The target is a CBS domain protein from Gammaproteobacteria.

Target sequence: MQTAADIMTKNLVTLPLTASLKDAHAITRDKGIRHLPIMEGEQFVGMLTQKRMMGAVINLLATYGANALERREGQTPVRELVEVDCATVTPDTPLLAVTDFFLKHRHGCLPVVDENGKLVGMLTSSDFVRLCRNLLASLA

Starting binder sequence: SLRMRILDDLLDEIFDLFLDDSEEGIKRQKEIRKKVKKMGRKSMLEAVLELKKIYEEKEAEEENQ

Structure prediction before any mutation:
Amino acid sequence: MQTAADIMTKNLVTLPLTASLKDAHAITRDKGIRHLPIMEGEQFVGMLTQKRMMGAVINLLATYGANALERREGQTPVRELVEVDCATVTPDTPLLAVTDFFLKHRHGCLPVVDENGKLVGMLTSSDFVRLCRNLLASLA
Amino acid sequence: SLRMRILDDLLDEIFDLFLDDSEEGIKRQKEIRKKVKKMGRKSMLEAVLELKKIYEEKEAEEENQ
Repeated sequence: MQTAADIMTKNLVTLPLTASLKDAHAITRDKGIRHLPIMEGEQFVGMLTQKRMMGAVINLLATYGANALERREGQTPVRELVEVDCATVTPDTPLLAVTDFFLKHRHGCLPVVDENGKLVGMLTSSDFVRLCRNLLASLA
Repeated sequence: SLRMRILDDLLDEIFDLFLDDSEEGIKRQKEIRKKVKKMGRKSMLEAVLELKKIYEEKEAEEENQ
């Protein structure tokens, strides 16, 4: 039976809890990342979503204007924006259980966190599309 | 200008979030960008409020699919 570890993305871009909204915004803009894991040392703290970040950027822009935006982004710690109450799975979680999450959250992502609290991978719907493609190719 | 670049960047990020690569989606995105940038030349606040509205509408559409 396949588990989260079998298909998860391991090459993760993360930010420390001490980073700023400016740092997060630059990464999401430059790399197209929608969900950014936030770390304290090696411990997974939570997720910063592009949705939450965009809301914060838009509010700063509305409040302070274009000329102050970059400075205000640099003054906003990601600690204020991180979602600590996000769902996670373990590397041993069966993929069938993971699919239940993605049937309810089409564009979400699911951090894979080990028993020590370390982030070891990430799952998105794209991982399942890739799995499906590989299975279909094997039927040729 | 700085205002136009910021608006373009935010629009790019919003359109990437909701991905619509169809011919109609691309045409609509171009029309939205033109509208928002025109608003931003007159009032950055009005452009930002329109961005917020677009974002919220796209989010609601995603939840209904």

All structures and binding effects described here are computed predictions, not measurements.

## Step 1: Position 45

How does predicted binding shift, if at all, with Leu45His in the binder?

Result: It doesn't shift appreciably. Leu45, in the binder's third helix, only grazes the target's Ala62, and histidine does the same. So marginal a contact seems to tolerate a more polar side chain. The starting design stays.

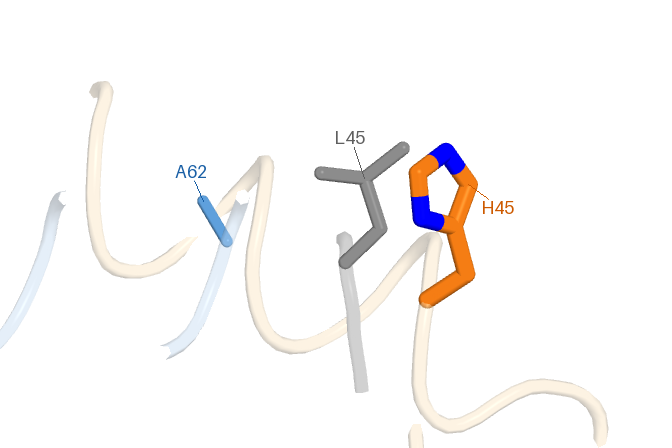
Leu45His beside the target's Ala62, with the old side chain in gray, the new one in orange and target residues in blue. Only one of the repeated predictions is pictured each time, with dashes for its possible hydrogen bonds; a bond that most other predictions lack is treated as absent in the text.

## Step 2: Positions 6, 13 and 62

Is predicted binding lower or higher after Ile6Glu + Glu13Leu + Glu62Thr?

Result: Lower, and the model cannot place the variant reliably. In the binder's first helix, Ile6 rests against the target's Leu61, Ala66 and Leu69, while Glu13 hydrogen-bonds to the target's His25 and lies against its Arg29 and Met54. Binder Glu62 only brushes target His107.

Putting a charge into a hydrophobic patch and removing a hydrogen-bonding group could each be costly, but their effects cannot be separated here. The set is dropped.

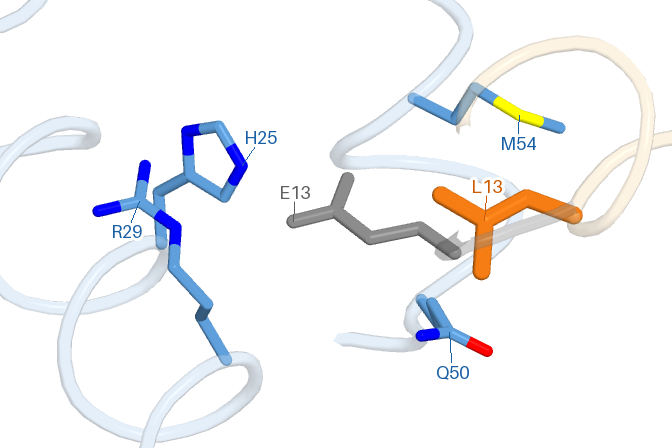
Glu13Leu with the target's His25, Arg29, Gln50 and Met54.

## Step 3: Position 62

I'm deciding whether to order the Glu62Gln variant. Is it expected to bind better or worse than the best design so far?

Result: Neither; it's about the same. Near the end of the third helix, glutamine trades a faint touch on the target's His107 for a hydrogen bond to its Lys51. Meanwhile, binder Glu13 loses contact with target Arg29, and binder Leu17 loses its backbone hydrogen bond to target Arg34. Gains and losses may cancel, and Glu62 stays.

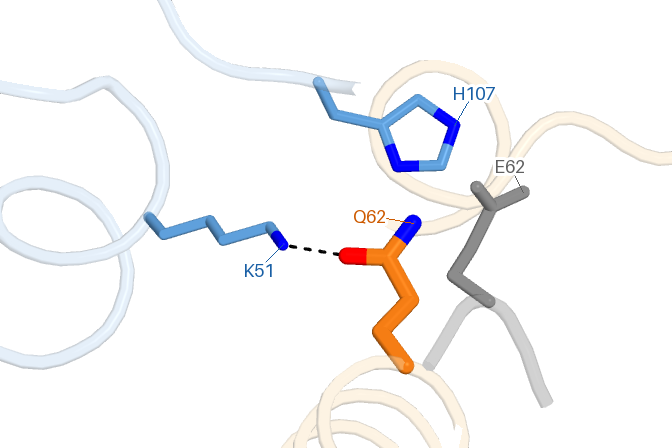
Glu62Gln with the target's Lys51 and His107.

## Step 4: Positions 16 and 28

Does Asp16Tyr + Arg28Glu give the target a stronger predicted partner than the best design so far?

Result: No, an equivalent one. Tyr16, in the first helix, keeps the backbone hydrogen bond to the target's Arg34, which needs no particular side chain, and also leans against that arginine. Its binder neighbor Leu17 loses its own bond to the same residue. Position 28, in the second helix, has no lasting target contact with either charge. The pair is not kept.

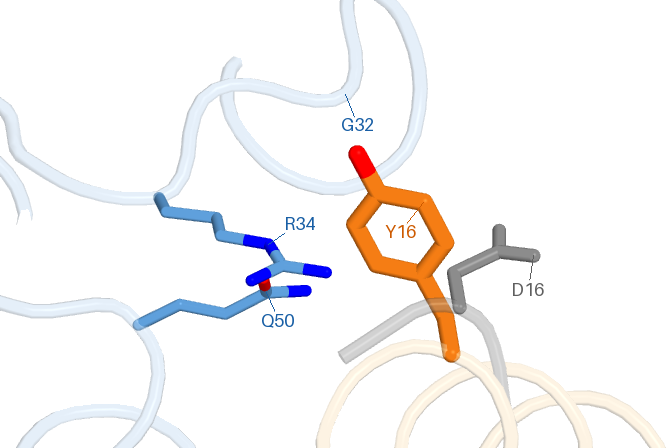
Asp16Tyr with the target's Gly32, Arg34 and Gln50.

## Step 5: Positions 9, 17 and 62

Which way does modelled binding move with Asp9Glu + Leu17Lys + Glu62Gln?

Result: It moves downward, leaving no trustworthy model of the complex. Binder Asp9 has no steady partner on the target, and Glu62Gln alone was neutral. That casts suspicion on binder Leu17, which nestles against the target's Arg34 and Gln50: lysine would bring a positive charge next to an arginine. This remains an inference, and all three substitutions are discarded.

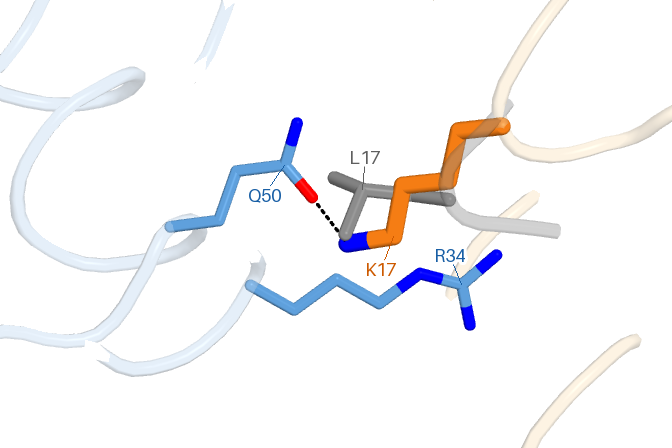
Leu17Lys with the target's Arg34 and Gln50.

## Step 6: Position 52

After Lys52Ala, is computed binding lower or higher?

Result: Lower, with the binder's placement now uncertain. Lys52, in the third helix, makes only light contact with the target's Ile58 and Asn59, though it hydrogen-bonds to that asparagine in the models from steps 1 and 3. Alanine has neither the reach nor the amino group to do so, which may explain the drop. Lys52 stays.

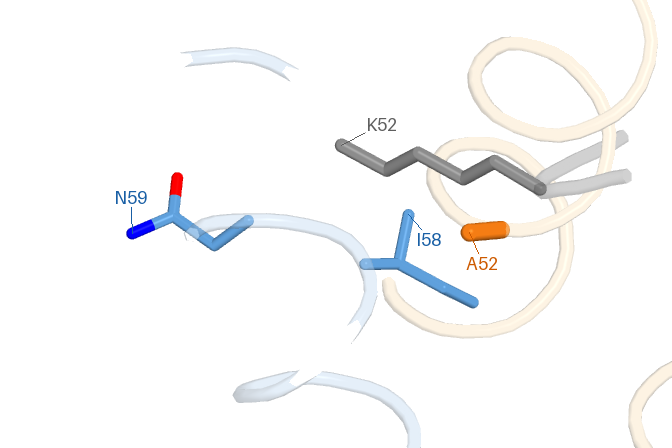
Lys52Ala with the target's Ile58 and Asn59.

## Step 7: Position 14

Should I expect the Ile14Tyr variant to bind better or worse than the best design so far?

Result: Worse; predicted binding drops, and no dependable arrangement emerges. Ile14, in the first helix, just reaches the target's Met54, and that slight contact does not explain the loss. A bulky tyrosine might crowd the interface or the binder's own core. Ile14 stays.

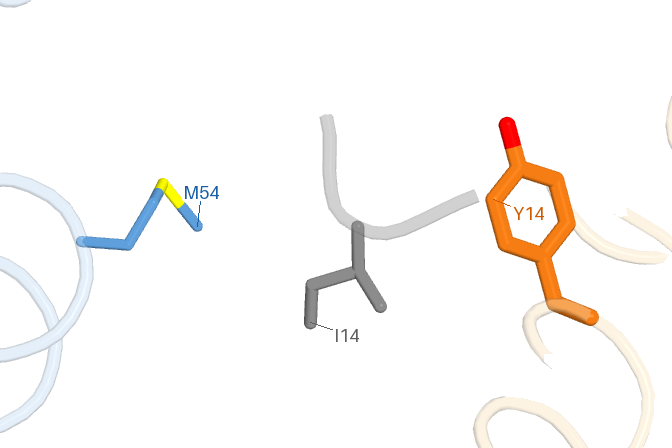
Ile14Tyr laid onto the earlier design's pose, with the target's Met54.

## Step 8: Positions 2 and 62

Would Leu2Phe + Glu62Leu make a stronger partner for the target, according to the model?

Result: No, a comparable one. At the start of the first helix, Leu2 touches the target's Ala66 and Asn67, whereas phenylalanine keeps only Ala66. Binder Leu62 finds no consistent partner. Binder Asp16 gains a salt bridge to target Arg34, and binder Lys52 a hydrogen bond to target Asn59, but there is no net benefit and neither substitution is kept.

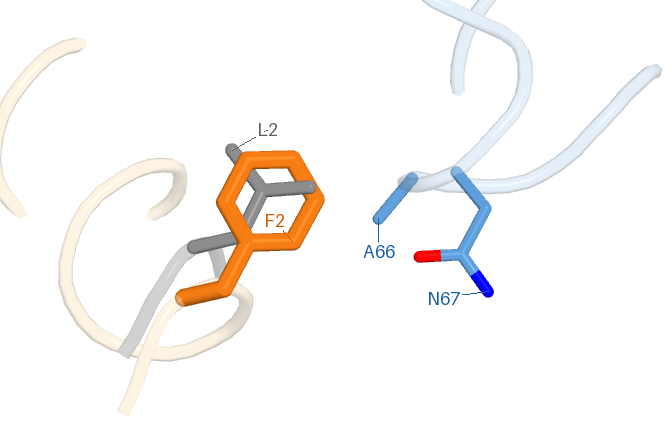
Leu2Phe with the target's Ala66 and Asn67.

## Step 9: Positions 9 and 65

Does predicted binding shift with Asp9Trp + Gln65Ile?

Result: It shifts downward, and the model is unsure where the binder sits. Binder Asp9 has no stable target contact, and Gln65, the binder's last residue, only skims the target's Arg106. Both substitutions replace polar groups with hydrophobic ones, but the old contacts offer little explanation. The pair is dropped.

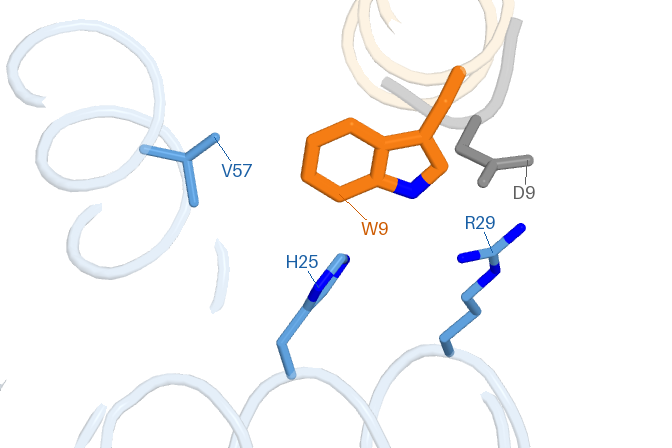
Asp9Trp with the target's His25, Arg29 and Val57.

## Step 10: Position 55

Does Tyr55Ala leave predicted binding lower or higher?

Result: Neither; essentially the same. Tyr55, in the third helix, lies against the target's Lys51. Alanine loses that contact, while binder Phe18 picks one up with the same lysine. Either the tyrosine contributes little or Phe18 compensates. The starting design is still the best so far.

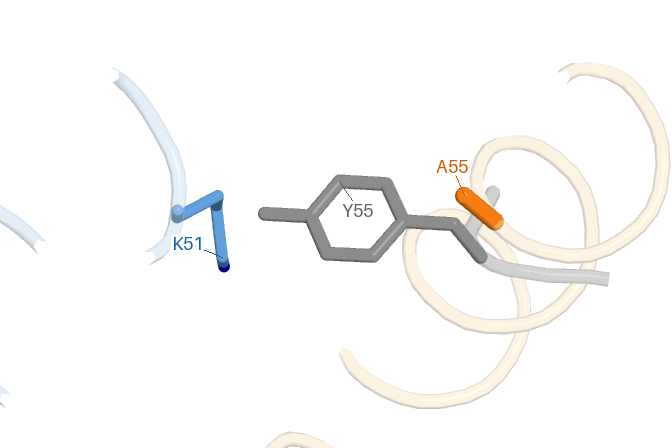
Tyr55Ala with the target's Lys51.

## Step 11: Position 55

If I order the Tyr55Phe variant, is it predicted to bind better or worse than the best design so far?

Result: Far better. Where tyrosine meets only the target's Lys51, phenylalanine settles against its Lys51, Met54, Gly55 and Ile58. These offer a largely nonpolar surface, with the glycine leaving room for a ring. Tyrosine's hydroxyl, costly to bury without a partner, probably keeps its ring from settling there, which would also explain why alanine loses nothing.

Binder Phe18 also contacts target Lys51, and binder Lys52 bonds to target Asn59, but both contacts appeared in neutral step 1 too. Tyr55Phe is carried forward.

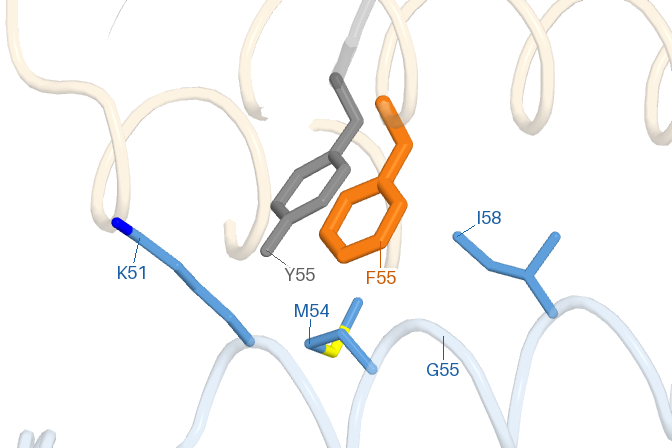
Tyr55Phe with the target's Lys51, Met54, Gly55 and Ile58.

## Step 12: Positions 40 and 62

Does Gly40Ala + Glu62Asp offer the target a stronger partner in the predictions?

Result: Yes, a stronger one. In the best design so far, binder Glu62 forms a salt bridge with the target's Lys51, and aspartate preserves it. Position 40, in the second helix, stays clear of the target, and binder Met44 loosens its contact with target Leu61.

The contacts do not account for the gain. Alanine may steady the helix, or the shorter acid may hold the bridge more rigidly. Both substitutions are carried forward.

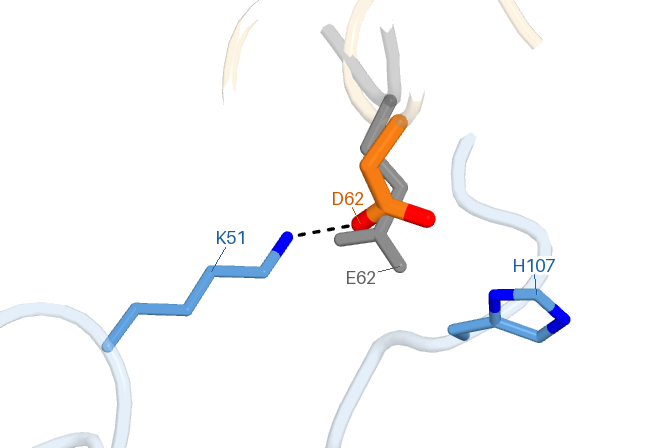
Glu62Asp with the target's Lys51 and His107.

## Step 13: Position 55

What shift in computed binding, if any, comes with Phe55His?

Result: A large shift downward. Histidine still touches the target's Lys51, Met54 and Ile58, and even hydrogen-bonds to that lysine's backbone, but it loses the target's Gly55. As with tyrosine, a ring carrying polar atoms seems a poor match for this surface, and the new bond evidently does not make up for it. Phe55 stays.

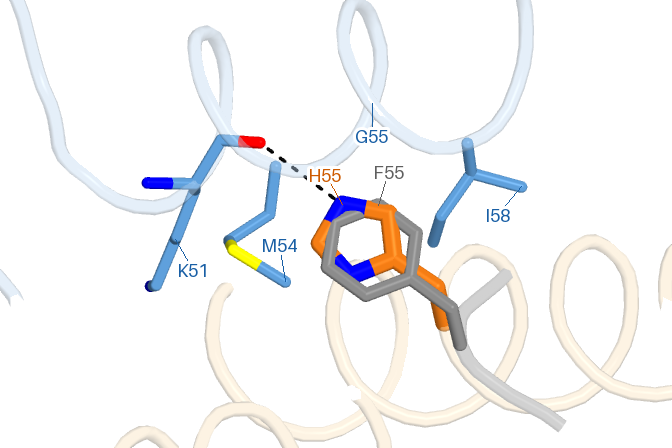
Phe55His with the target's Lys51, Met54, Gly55 and Ile58.

## Step 14: Positions 28, 43 and 44

Is modelled binding lower or higher after Arg28Glu + Ser43Asn + Met44Phe?

Result: Higher. At the start of the third helix, Met44 only brushes the target's Leu61 and Ala66. Phenylalanine sits firmly against both, and binder Leu45 now rests on target Ala62. Binder positions 28 and 43, the latter in a loop, make no steady target contact before or after.

A broad ring covering a hydrophobic patch is a plausible explanation, but Met44Phe is not tested alone, so credit belongs to the set. All three are carried forward.

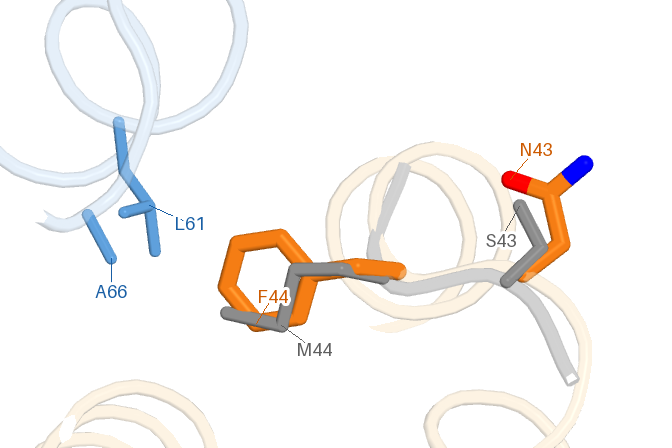
Met44Phe and Ser43Asn with the target's Leu61 and Ala66.

## Step 15: Position 51

Before I order the Leu51Val variant, is it expected to bind better or worse than the best design so far?

Result: Neither; about the same. Leucine and valine at this third-helix position both just graze the target's Ile58. Binder Leu10 moves from target Met54 to target Ile58, exchanging one hydrophobic contact for another. Leu51 stays.

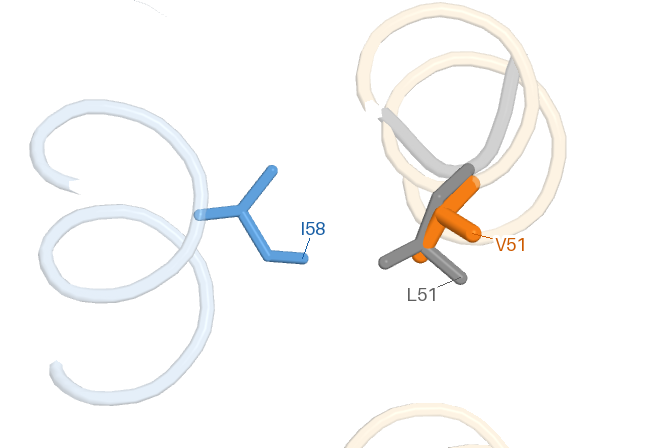
Leu51Val with the target's Ile58.

## Step 16: Position 45

Is the Leu45Gln variant a stronger predicted partner for the target?

Result: No, an equivalent one. Binder Leu45 rests on the target's Ala62, and glutamine hydrogen-bonds to that residue's backbone instead. Binder Leu17 also stops leaning on target Arg34. As in step 1, position 45 appears to accept a polar side chain without gaining from it. Leu45 stays.

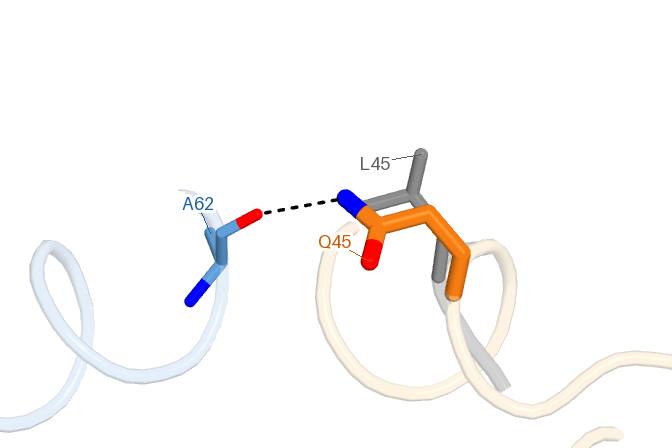
Leu45Gln with the target's Ala62.

## Step 17: Positions 59 and 62

How does predicted binding respond to Glu59Val + Asp62Asn?

Result: It holds about level. Binder Glu59, in the third helix, by now has only a faint contact with the target's Lys51, and valine loses it. Binder Asn62 replaces the salt bridge to that lysine with a hydrogen bond, suggesting that a neutral polar partner is enough. The pair is not kept.

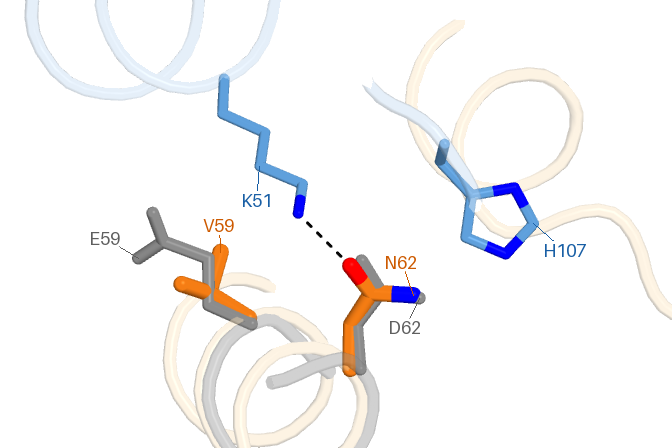
Asp62Asn and Glu59Val with the target's Lys51 and His107.

## What this target wants

The best design overall comes from step 14 and carries Arg28Glu + Gly40Ala + Ser43Asn + Met44Phe + Tyr55Phe + Glu62Asp. It is predicted to bind far better than the start, with a confidently modelled interface.

Final binder sequence: SLRMRILDDLLDEIFDLFLDDSEEGIKEQKEIRKKVKKMARKNFLEAVLELKKIFEEKEAEDENQ

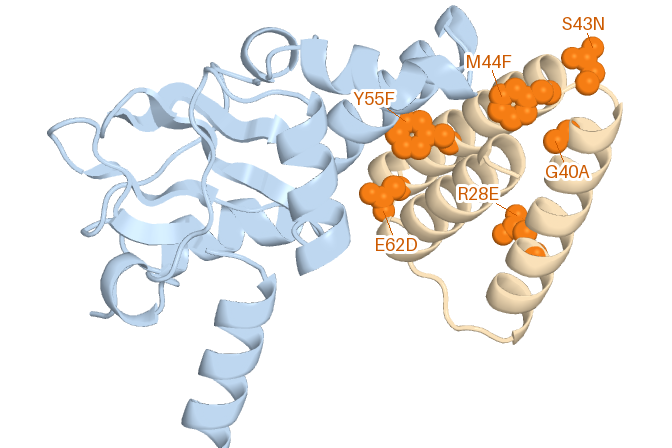
The whole final complex, with the target in pale blue, the binder in pale orange and side chains that differ from the start as orange spheres.

Above all, the predictions favor a nonpolar ring at binder position 55, against the target's Lys51, Met54, Gly55 and Ile58. Phenylalanine does far better there than tyrosine or histidine. They also favor hydrophobic cover around the target's Leu61, Ala62, Ala66 and Leu69, supplied by binder Ile6, Val48 and Phe44, although the evidence for Phe44 comes from a combined change. Binder Leu2, Leu10, Leu17 and Phe18 extend the nonpolar contact.

Among polar contacts, the favored design pairs binder Lys52 with target Asn59, binder Glu13 with target His25, and binder Gln65 with target Arg106. The backbone at binder positions 16 and 17 bonds to target Arg34. Binder Asp62 meets target Lys51, though asparagine appears to serve too, and binder positions 45 and 51 tolerate the changes tried.

The predictions argue against polar rings at binder position 55, trimming Lys52 to alanine and enlarging Ile14 to tyrosine. Less certainly, since these come only in combinations, they discourage charges in place of Ile6 or Leu17 and hydrophobic replacements for Asp9, Glu13 or Gln65.